# Design review: a minibinder for a Burkholderiales phosphate ABC transporter substrate-binding protein

Target sequence: MKKQMIATTLLLVASYTLTIADAQAEIVLVVNKANTQKLSDEQVTEIFLGKSKAFPNGAKAVPVMVDFKVDGLDAFLSARFGKSISQYRSYWSRLMFSGEGVPPQTYGSAKDVIDLVGRNPDLIGIADSSMVNDSVRVLMR

Starting binder, 88 residues: GLAAFAKLFAEKIRKIGKSKDSSKIRKFQRKFKEKFKDFQDAINDIADDDDDDDGDDDDDDLDDDIIEFIWDFAQEFLDMIREFLQEQ

The two are predicted to dock like this:
């Protein structure tokens, strides 16, 4: 019983984890669970491109995002902000070099972004949808 | 330009200087000054190489090499600030 049941269980888990490794997840916008404000696509774009530093109600808005190693972020930037990765870097490099602002802080994992947004109501984040939990609210998909 | 860029990050360091541990902030400031000097030298070297462009000079865009270098330095520096503040 012990060795055969253990071996069968390990085979099933290994097959299951291999299948999960190929799964795709979408990039989403999140805010703190307590933040009930509605934002338009333009308002979100203004925050992430440094044109606004506030949510619609005037409260401080601080953008954070996963870094560009995360699959799907380039498509998200193109669809939502009309910028390729190179255009996004060029936009921000010009603003930084002129002294006008800094880009959103980046993080290596969606979990980091989700955890930060869940602890701080000032934050708005771009992260992988599979890591979303009850501490955040999804604005758009 | 380089001066406006330096001011942007100097303001972030000034906010860090509100920390009570002046020994740690002085060490951070020295590291920043060293890295910014290296960055400034690298930007000047890249700008000298831009004279070899085929006259396709578009004044509304920085050279791609300069853009990438500005971006990479900024990301590294912002990560350094984040880590320093988390240690306090």
């Amino acid at each position: 019983m012990k060795k055969q049941m253990i071996a069968t269980t390990l085979l099933l888990v290994a097959s299951y984890t291999l299948t999960i490794a190929d799964a795709q997840a979408e990039i989403v916008l999140v805010v703190n669970k307590a933040n009930t404000q509605k934002l338009s696509d333009e308002q979100v774009t203004e925050i992430f491109l440094g044109k606004s530093k506030a949510f619609p109600n005037g409260a401080k808005a601080v953008p954070v995002m996963v870094d560009f190693k995360v699959d799907g972020l380039d498509a998200f930037l193109s669809a939502r902000f009309g910028k390729s990765i190179s255009q996004y870097r060029s936009y921000w490099s010009r603003l930084m070099f002129s002294g006008e602002g800094v880009p959103p802080q980046t993080y290596g994992s969606a979990k980091d972004v989700i955890d930060l947004v869940g602890r701080n109501p000032d934050l708005i984040g771009i992260a992988d949808s599979s890591m979303v939990n009850d501490s955040v609210r999804v604005l758009m998909r | 330009g380089l001066a406006a860029f330096a001011k942007l990050f100097a303001e972030k360091i000034r906010k860090i200087g509100k920390s009570k541990d002046s020994s740690k902030i002085r060490k951070f400031q020295r590291k920043f000054k060293e890295k910014f000097k290296d960055f400034q030298d690298a930007i000047n070297d890249i700008a000298d190489d831009d004279d070899d462009d085929d006259g396709d000079d578009d004044d509304d865009d920085l050279d791609d090499d300069i853009i990438e270098f500005i971006w990479d330095f900024a990301q590294e520096f912002l990560d350094m600030i984040r880590e320093f503040l988390q240690e306090q």

The site comprised a helical stretch of the target from Y88 to S98, the following loop through Y107, and F68. Binder helix 1 lay against target M96 to V102, an acidic binder loop approached R94 and F97, and binder helix 3 spanned the target's helix and loop. All structures and binding effects here, however plausible, were computed rather than measured. Each trial altered the incumbent, the best design up to that point.

## The acidic loop and helix 3

Trial 1 was D61S, and the prediction read as no real difference in affinity. Binder D61 had formed a salt bridge with target R94, whereas serine made no lasting contact. The bridge appeared dispensable, and the starting design stayed.

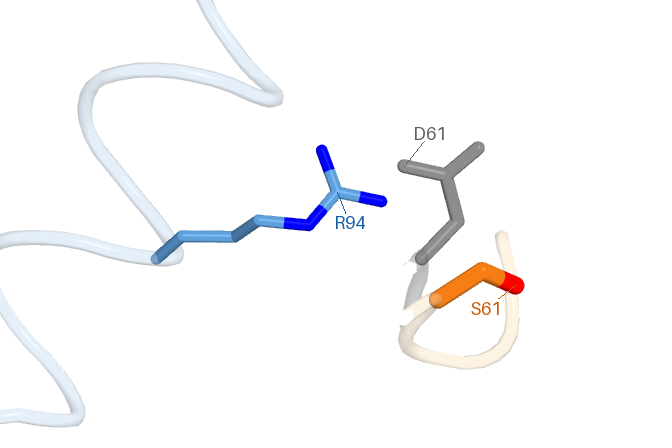
D61S near target R94, with the old side chain gray, the new one orange and target residues blue. Here and below, any dashes link polar atoms that lie close in one sampled model; the text goes by what most predictions agree on, which may be fewer bonds.

In trial 2, the I67L variant was predicted to gain affinity, and it became the incumbent. Isoleucine had rested on target S90 and made a backbone hydrogen bond to S93. Leucine kept both and added packing against S93 and R94. Binder W71 gained a backbone hydrogen bond to S93, while D61 lost its salt bridge. Moving the branch farther from the backbone probably improved the fit along the target helix.

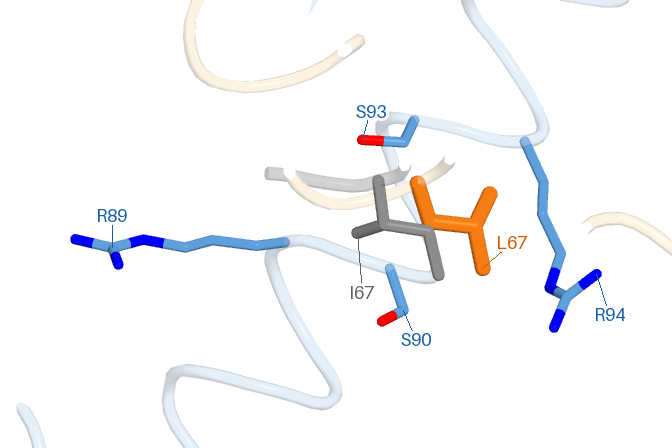
I67L with target R89, S90, S93 and R94.

According to the prediction, D59A in trial 3 bound about as well as the incumbent, and it was set aside. The aspartate had leaned on target F97, and alanine met R94 instead, suggesting that little depended on this carboxylate.

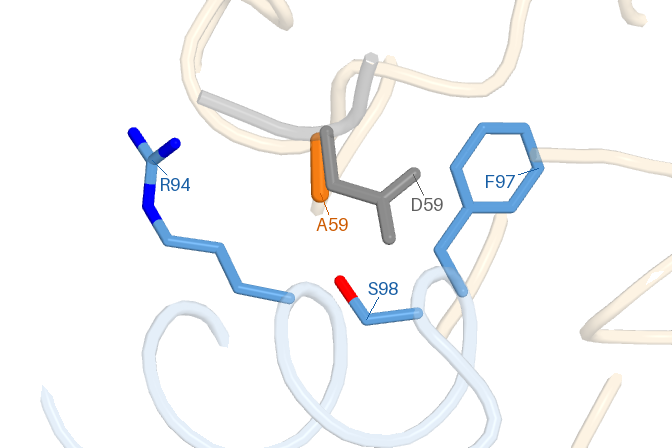
D59A with target R94, F97 and S98.

Introduced in trial 4, I70L greatly loosened modelled binding. Isoleucine had covered target S93 and F97, but leucine reached only F97, and binder L2 lost its own contact with that ring. Since the two side chains are isomers, shape was the likely issue.

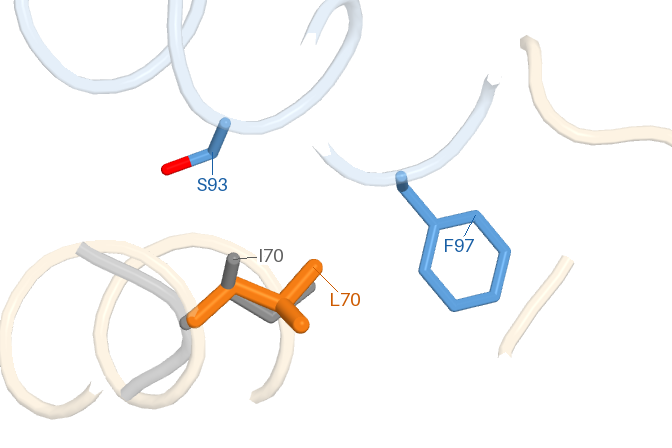
I70L with target S93 and F97.

## Around target F97 and the following loop

Trial 5 combined L2Y+K12Y+L62Y+L78Q, and the prediction pointed to a large loss in affinity. Binder Y2 stayed on target F97, Y12 gave up lysine's faint contact with V102, and Y62 left F97 to graze R94. Binder Q78 replaced a marginal contact with hydrogen bonds to target P103 and Q105, both involving backbone. Thinner cover on F97 may have outweighed those bonds, but no substitution was isolated.

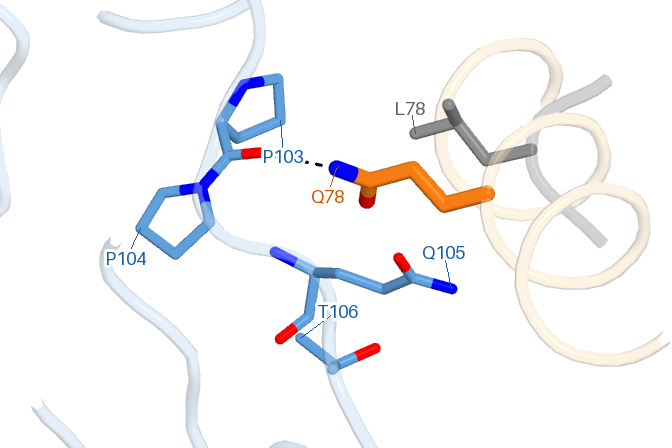
L78Q with target P103, P104, Q105 and T106.

In trial 6, the L2R variant was expected to keep roughly the incumbent's affinity and was not adopted. Arginine lay against target F97 as leucine had, plausibly through its long aliphatic stem. Binder L67 lost contact with target S90 at no evident cost.

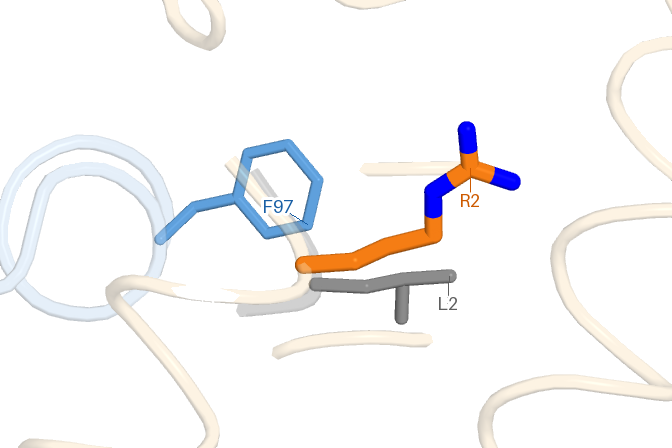
L2R with target F97.

By the prediction, A4Y+F5N+L62M+L67F in trial 7 bound far worse, with no reliable placement on the target. The original residues had supplied contacts with target S98 (A4), M96 and F97 (F5), F97 (L62) and the S90 to R94 stretch (L67). Added bulk at 4 and 67 or the lost ring at 5 could each have been responsible.

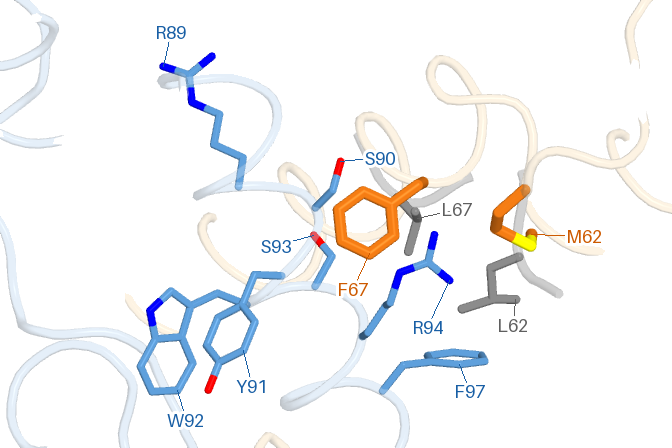
L67F and L62M, laid onto the earlier design's pose, with target R89 through R94 and F97.

Built into the incumbent in trial 8, G1D+L2R+F5H+L62M sharply weakened predicted binding and left the pose uncertain. All four binder positions had contacted target F97, G1 through a hydrogen bond between backbones. L2R had been tolerated alone, so suspicion fell on the other substitutions or on their combination.

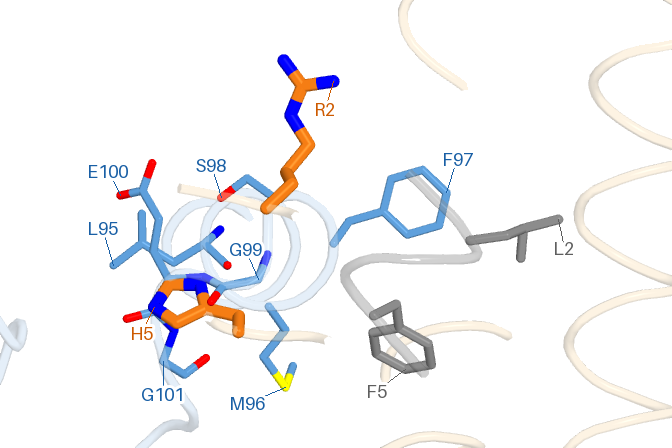
F5H and L2R, laid onto the earlier design's pose, with target L95 through G101.

## Helix 1 and its neighbors at the interface

Trial 9 was L8F, which read as a loss in predicted affinity. Leucine had nestled among target M96, G99, G101 and V102. Phenylalanine kept the loop contacts but missed M96, perhaps because a rigid ring could not settle into that turn.

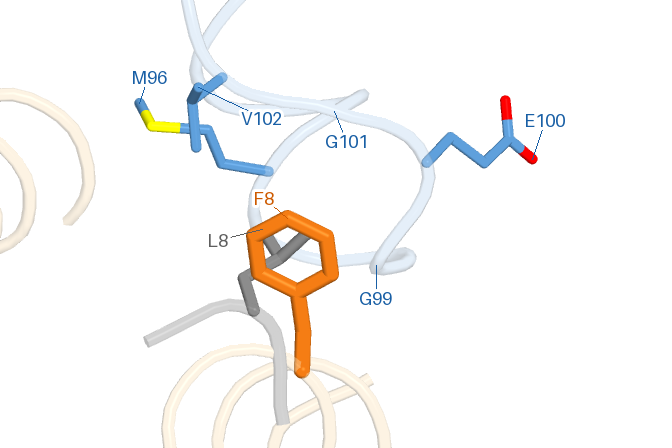
L8F with target M96, G99, E100, G101 and V102.

In trial 10, the A4I variant was predicted to lose much affinity. Isoleucine retained alanine's contact with target S98 and added G99. Binder E68, W71 and Q75 also gained contacts, with target R89, T106 and P104 respectively. These gains did not explain the result, though a bulky branched residue might have strained the close approach of helix 1.

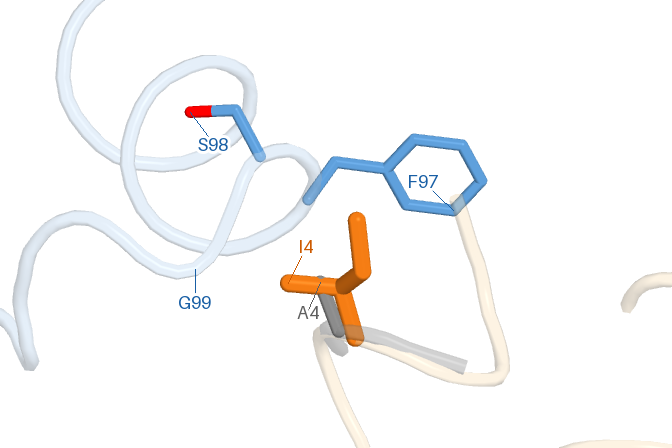
A4I with target F97, S98 and G99.

According to the model, G1W+D59Y+L62E+L67E in trial 11 bound far worse and had no dependable pose. Binder G1, D59 and L62 had all met target F97, and L67 had lain along the target helix. Replacing both leucines with charged residues plausibly hurt, as might the new rings at 1 and 59.

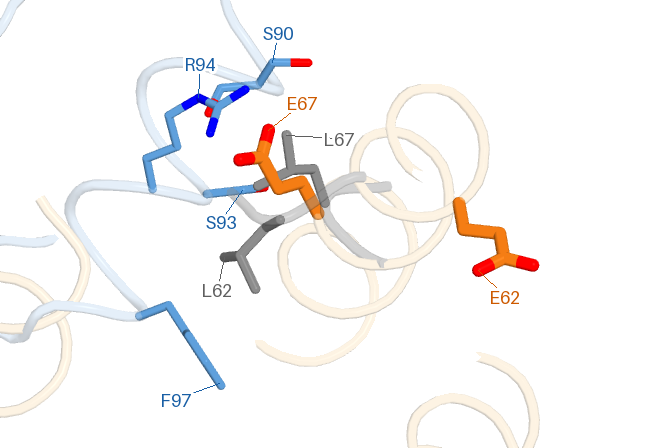
L67E and L62E, laid onto the earlier design's pose, with target S90, S93, R94 and F97.

Introduced in trial 12, L8G roughly preserved predicted binding, and the incumbent stayed. Of leucine's contacts, glycine kept only a trace with target V102. However, binder F9 now reached target M96, and binder L78 gained a backbone hydrogen bond to Q105. These may have compensated for the missing side chain.

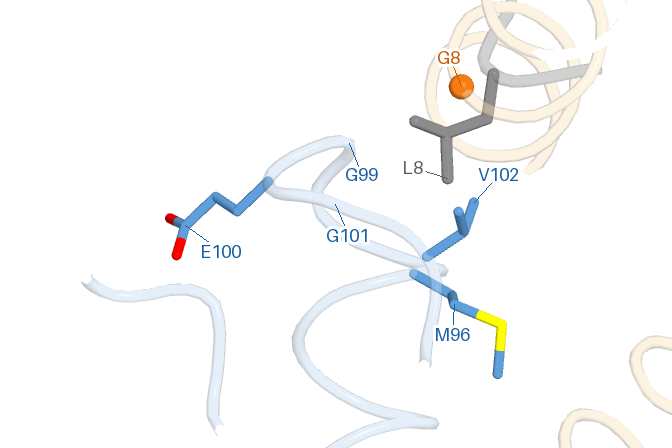
L8G with target M96, G99, E100, G101 and V102.

Trial 13 was L8H, and the prediction indicated a steep loss in affinity. Histidine touched only target G99, giving up M96, G101 and V102. Taken with phenylalanine and glycine, this suggested that an ill-fitting ring, especially a polar one, cost more here than an empty space.

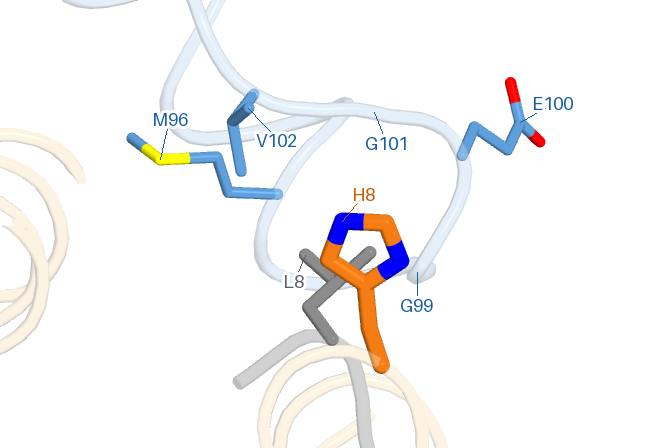
L8H with target M96, G99, E100, G101 and V102.

In trial 14, the A4E+L8M+L67G+R82S variant was expected to lose affinity. Binder E4 and M8 kept their predecessors' contacts, and S82 traded glancing contacts for a hydrogen bond to target Q105. Binder G67 retained the backbone bond to target S93 but none of leucine's packing, and L62 came off F97. Binder E68, W71 and Q75 gained the same contacts as in trial 10. Lost hydrophobic packing was a plausible but unisolated cause.

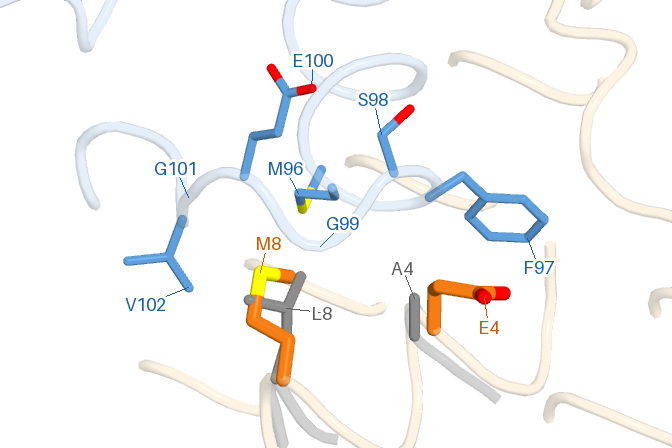
L8M and A4E with target M96 through V102.

By the prediction, G1V in trial 15 bound far worse, and the complex could not be placed with any certainty. Glycine had hydrogen-bonded to the backbone of target F97, an approach that may require its small size or flexibility. The substitutions at position 1 could therefore have been enough to account for trials 8 and 11.

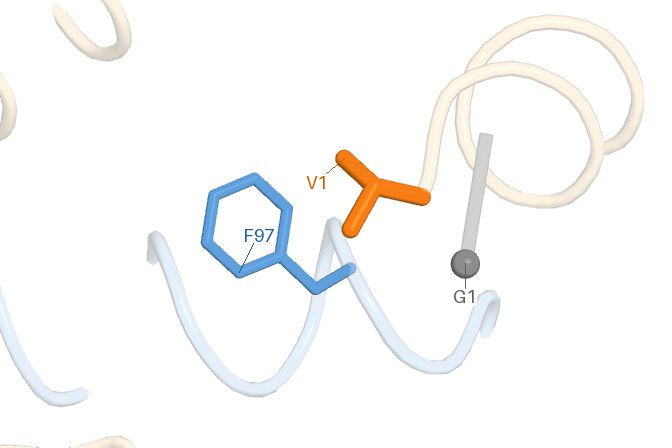
G1V with target F97.

## Helices 1 and 3 across the site

Built in for trial 16, A4S+L8I+I70F+Q75F greatly loosened computed binding and gave no trustworthy pose. Binder A4 and L8 had met the target between M96 and V102, I70 had covered S93 and F97, and Q75 had brushed P103 and T106. Given the earlier sensitivity of position 70, I70F was one suspect among the four.

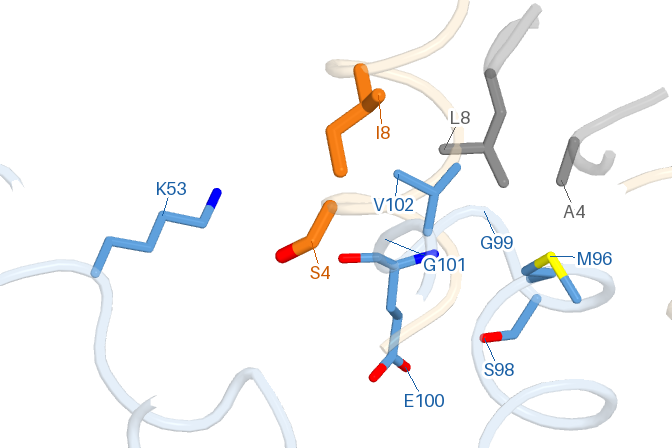
L8I and A4S, laid onto the earlier design's pose, with target K53, M96 and S98 through V102.

Trial 17 was F5Y, which read as a gain in predicted affinity and joined I67L in the incumbent. Tyrosine lay against target M96 and F97 just as phenylalanine had. The ring preserved the hydrophobic packing, but no new contact explained the benefit of the hydroxyl.

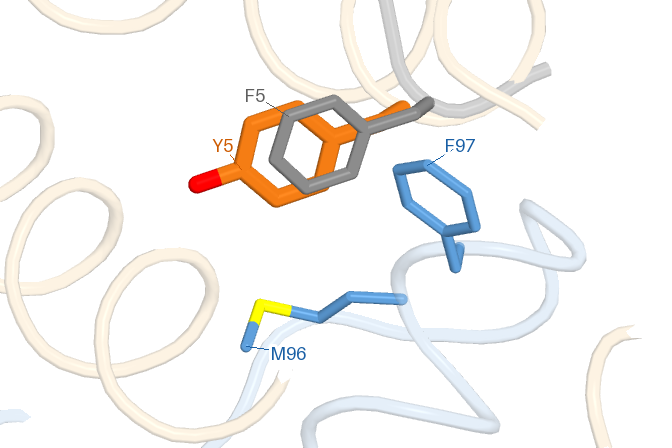
F5Y with target M96 and F97.

In trial 18, the K20M+D59A+W71Y+D79K variant was predicted to gain affinity, and all four substitutions were kept. Binder position 20 remained off the interface, while 59 and 79 only skimmed the target before and after. Binder Y71 retained tryptophan's contacts with target F68, R89, W92, S93 and P103, exchanging T106 for Y88. Binder F9 gained target V102, and binder D60 and D72 formed salt bridges with R94 and R89 respectively. The smaller ring may have seated helix 3 better, but W71Y was never tried alone, and D59A alone had been neutral.

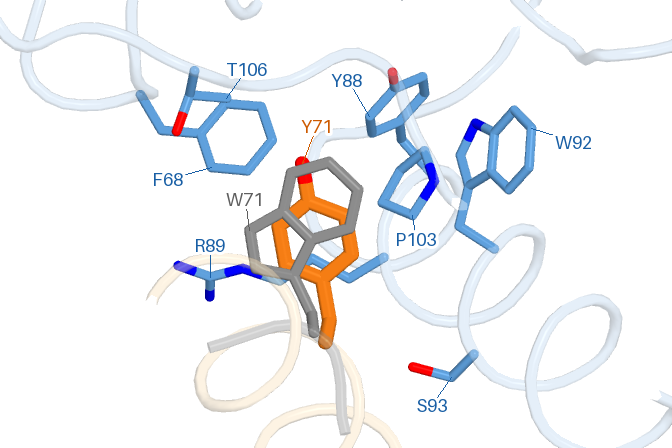
W71Y with target F68, Y88, R89, W92, S93, P103 and T106.

## What this target wants

The best design overall came from trial 18 and carried F5Y+K20M+D59A+I67L+W71Y+D79K. It was predicted to bind far better than the start, with a confidently modelled interface.

Final binder: GLAAYAKLFAEKIRKIGKSMDSSKIRKFQRKFKEKFKDFQDAINDIADDDDDDDGDDDADDLDDDILEFIYDFAQEFLKMIREFLQEQ

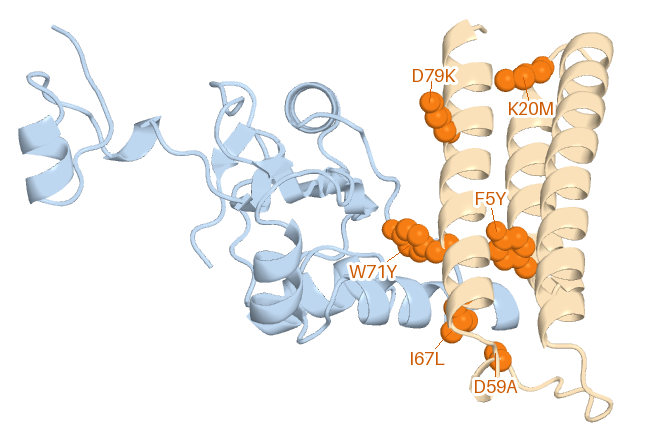
The final complex, with the target pale blue, the binder pale orange and side chains that differ from the start as orange spheres.

The predictions favored a close hydrophobic fit around target M96 and F97, with glycine at binder position 1, tyrosine at 5 and isoleucine at 70, supported by L62 and A74. Leucine was preferred at 67 against the target helix. An aromatic residue at 71 sat among target F68, Y88, R89, W92 and P103 in the final design. Around this core, binder D60 paired with target R94, binder E68 and D72 with R89, and binder Q75, L78 and R82 engaged the P104 to Y107 loop, though these contacts were not tested singly.

Binder positions 2, 59 and 61 tolerated the single substitutions tried, and position 8 accepted leucine or glycine. The predictions argued against a side chain at 1, branched bulk at 4, rings at 8 and even the isomeric leucine at 70. Every combination that replaced L62 or L67 also fared worse, so both leucines looked worth keeping.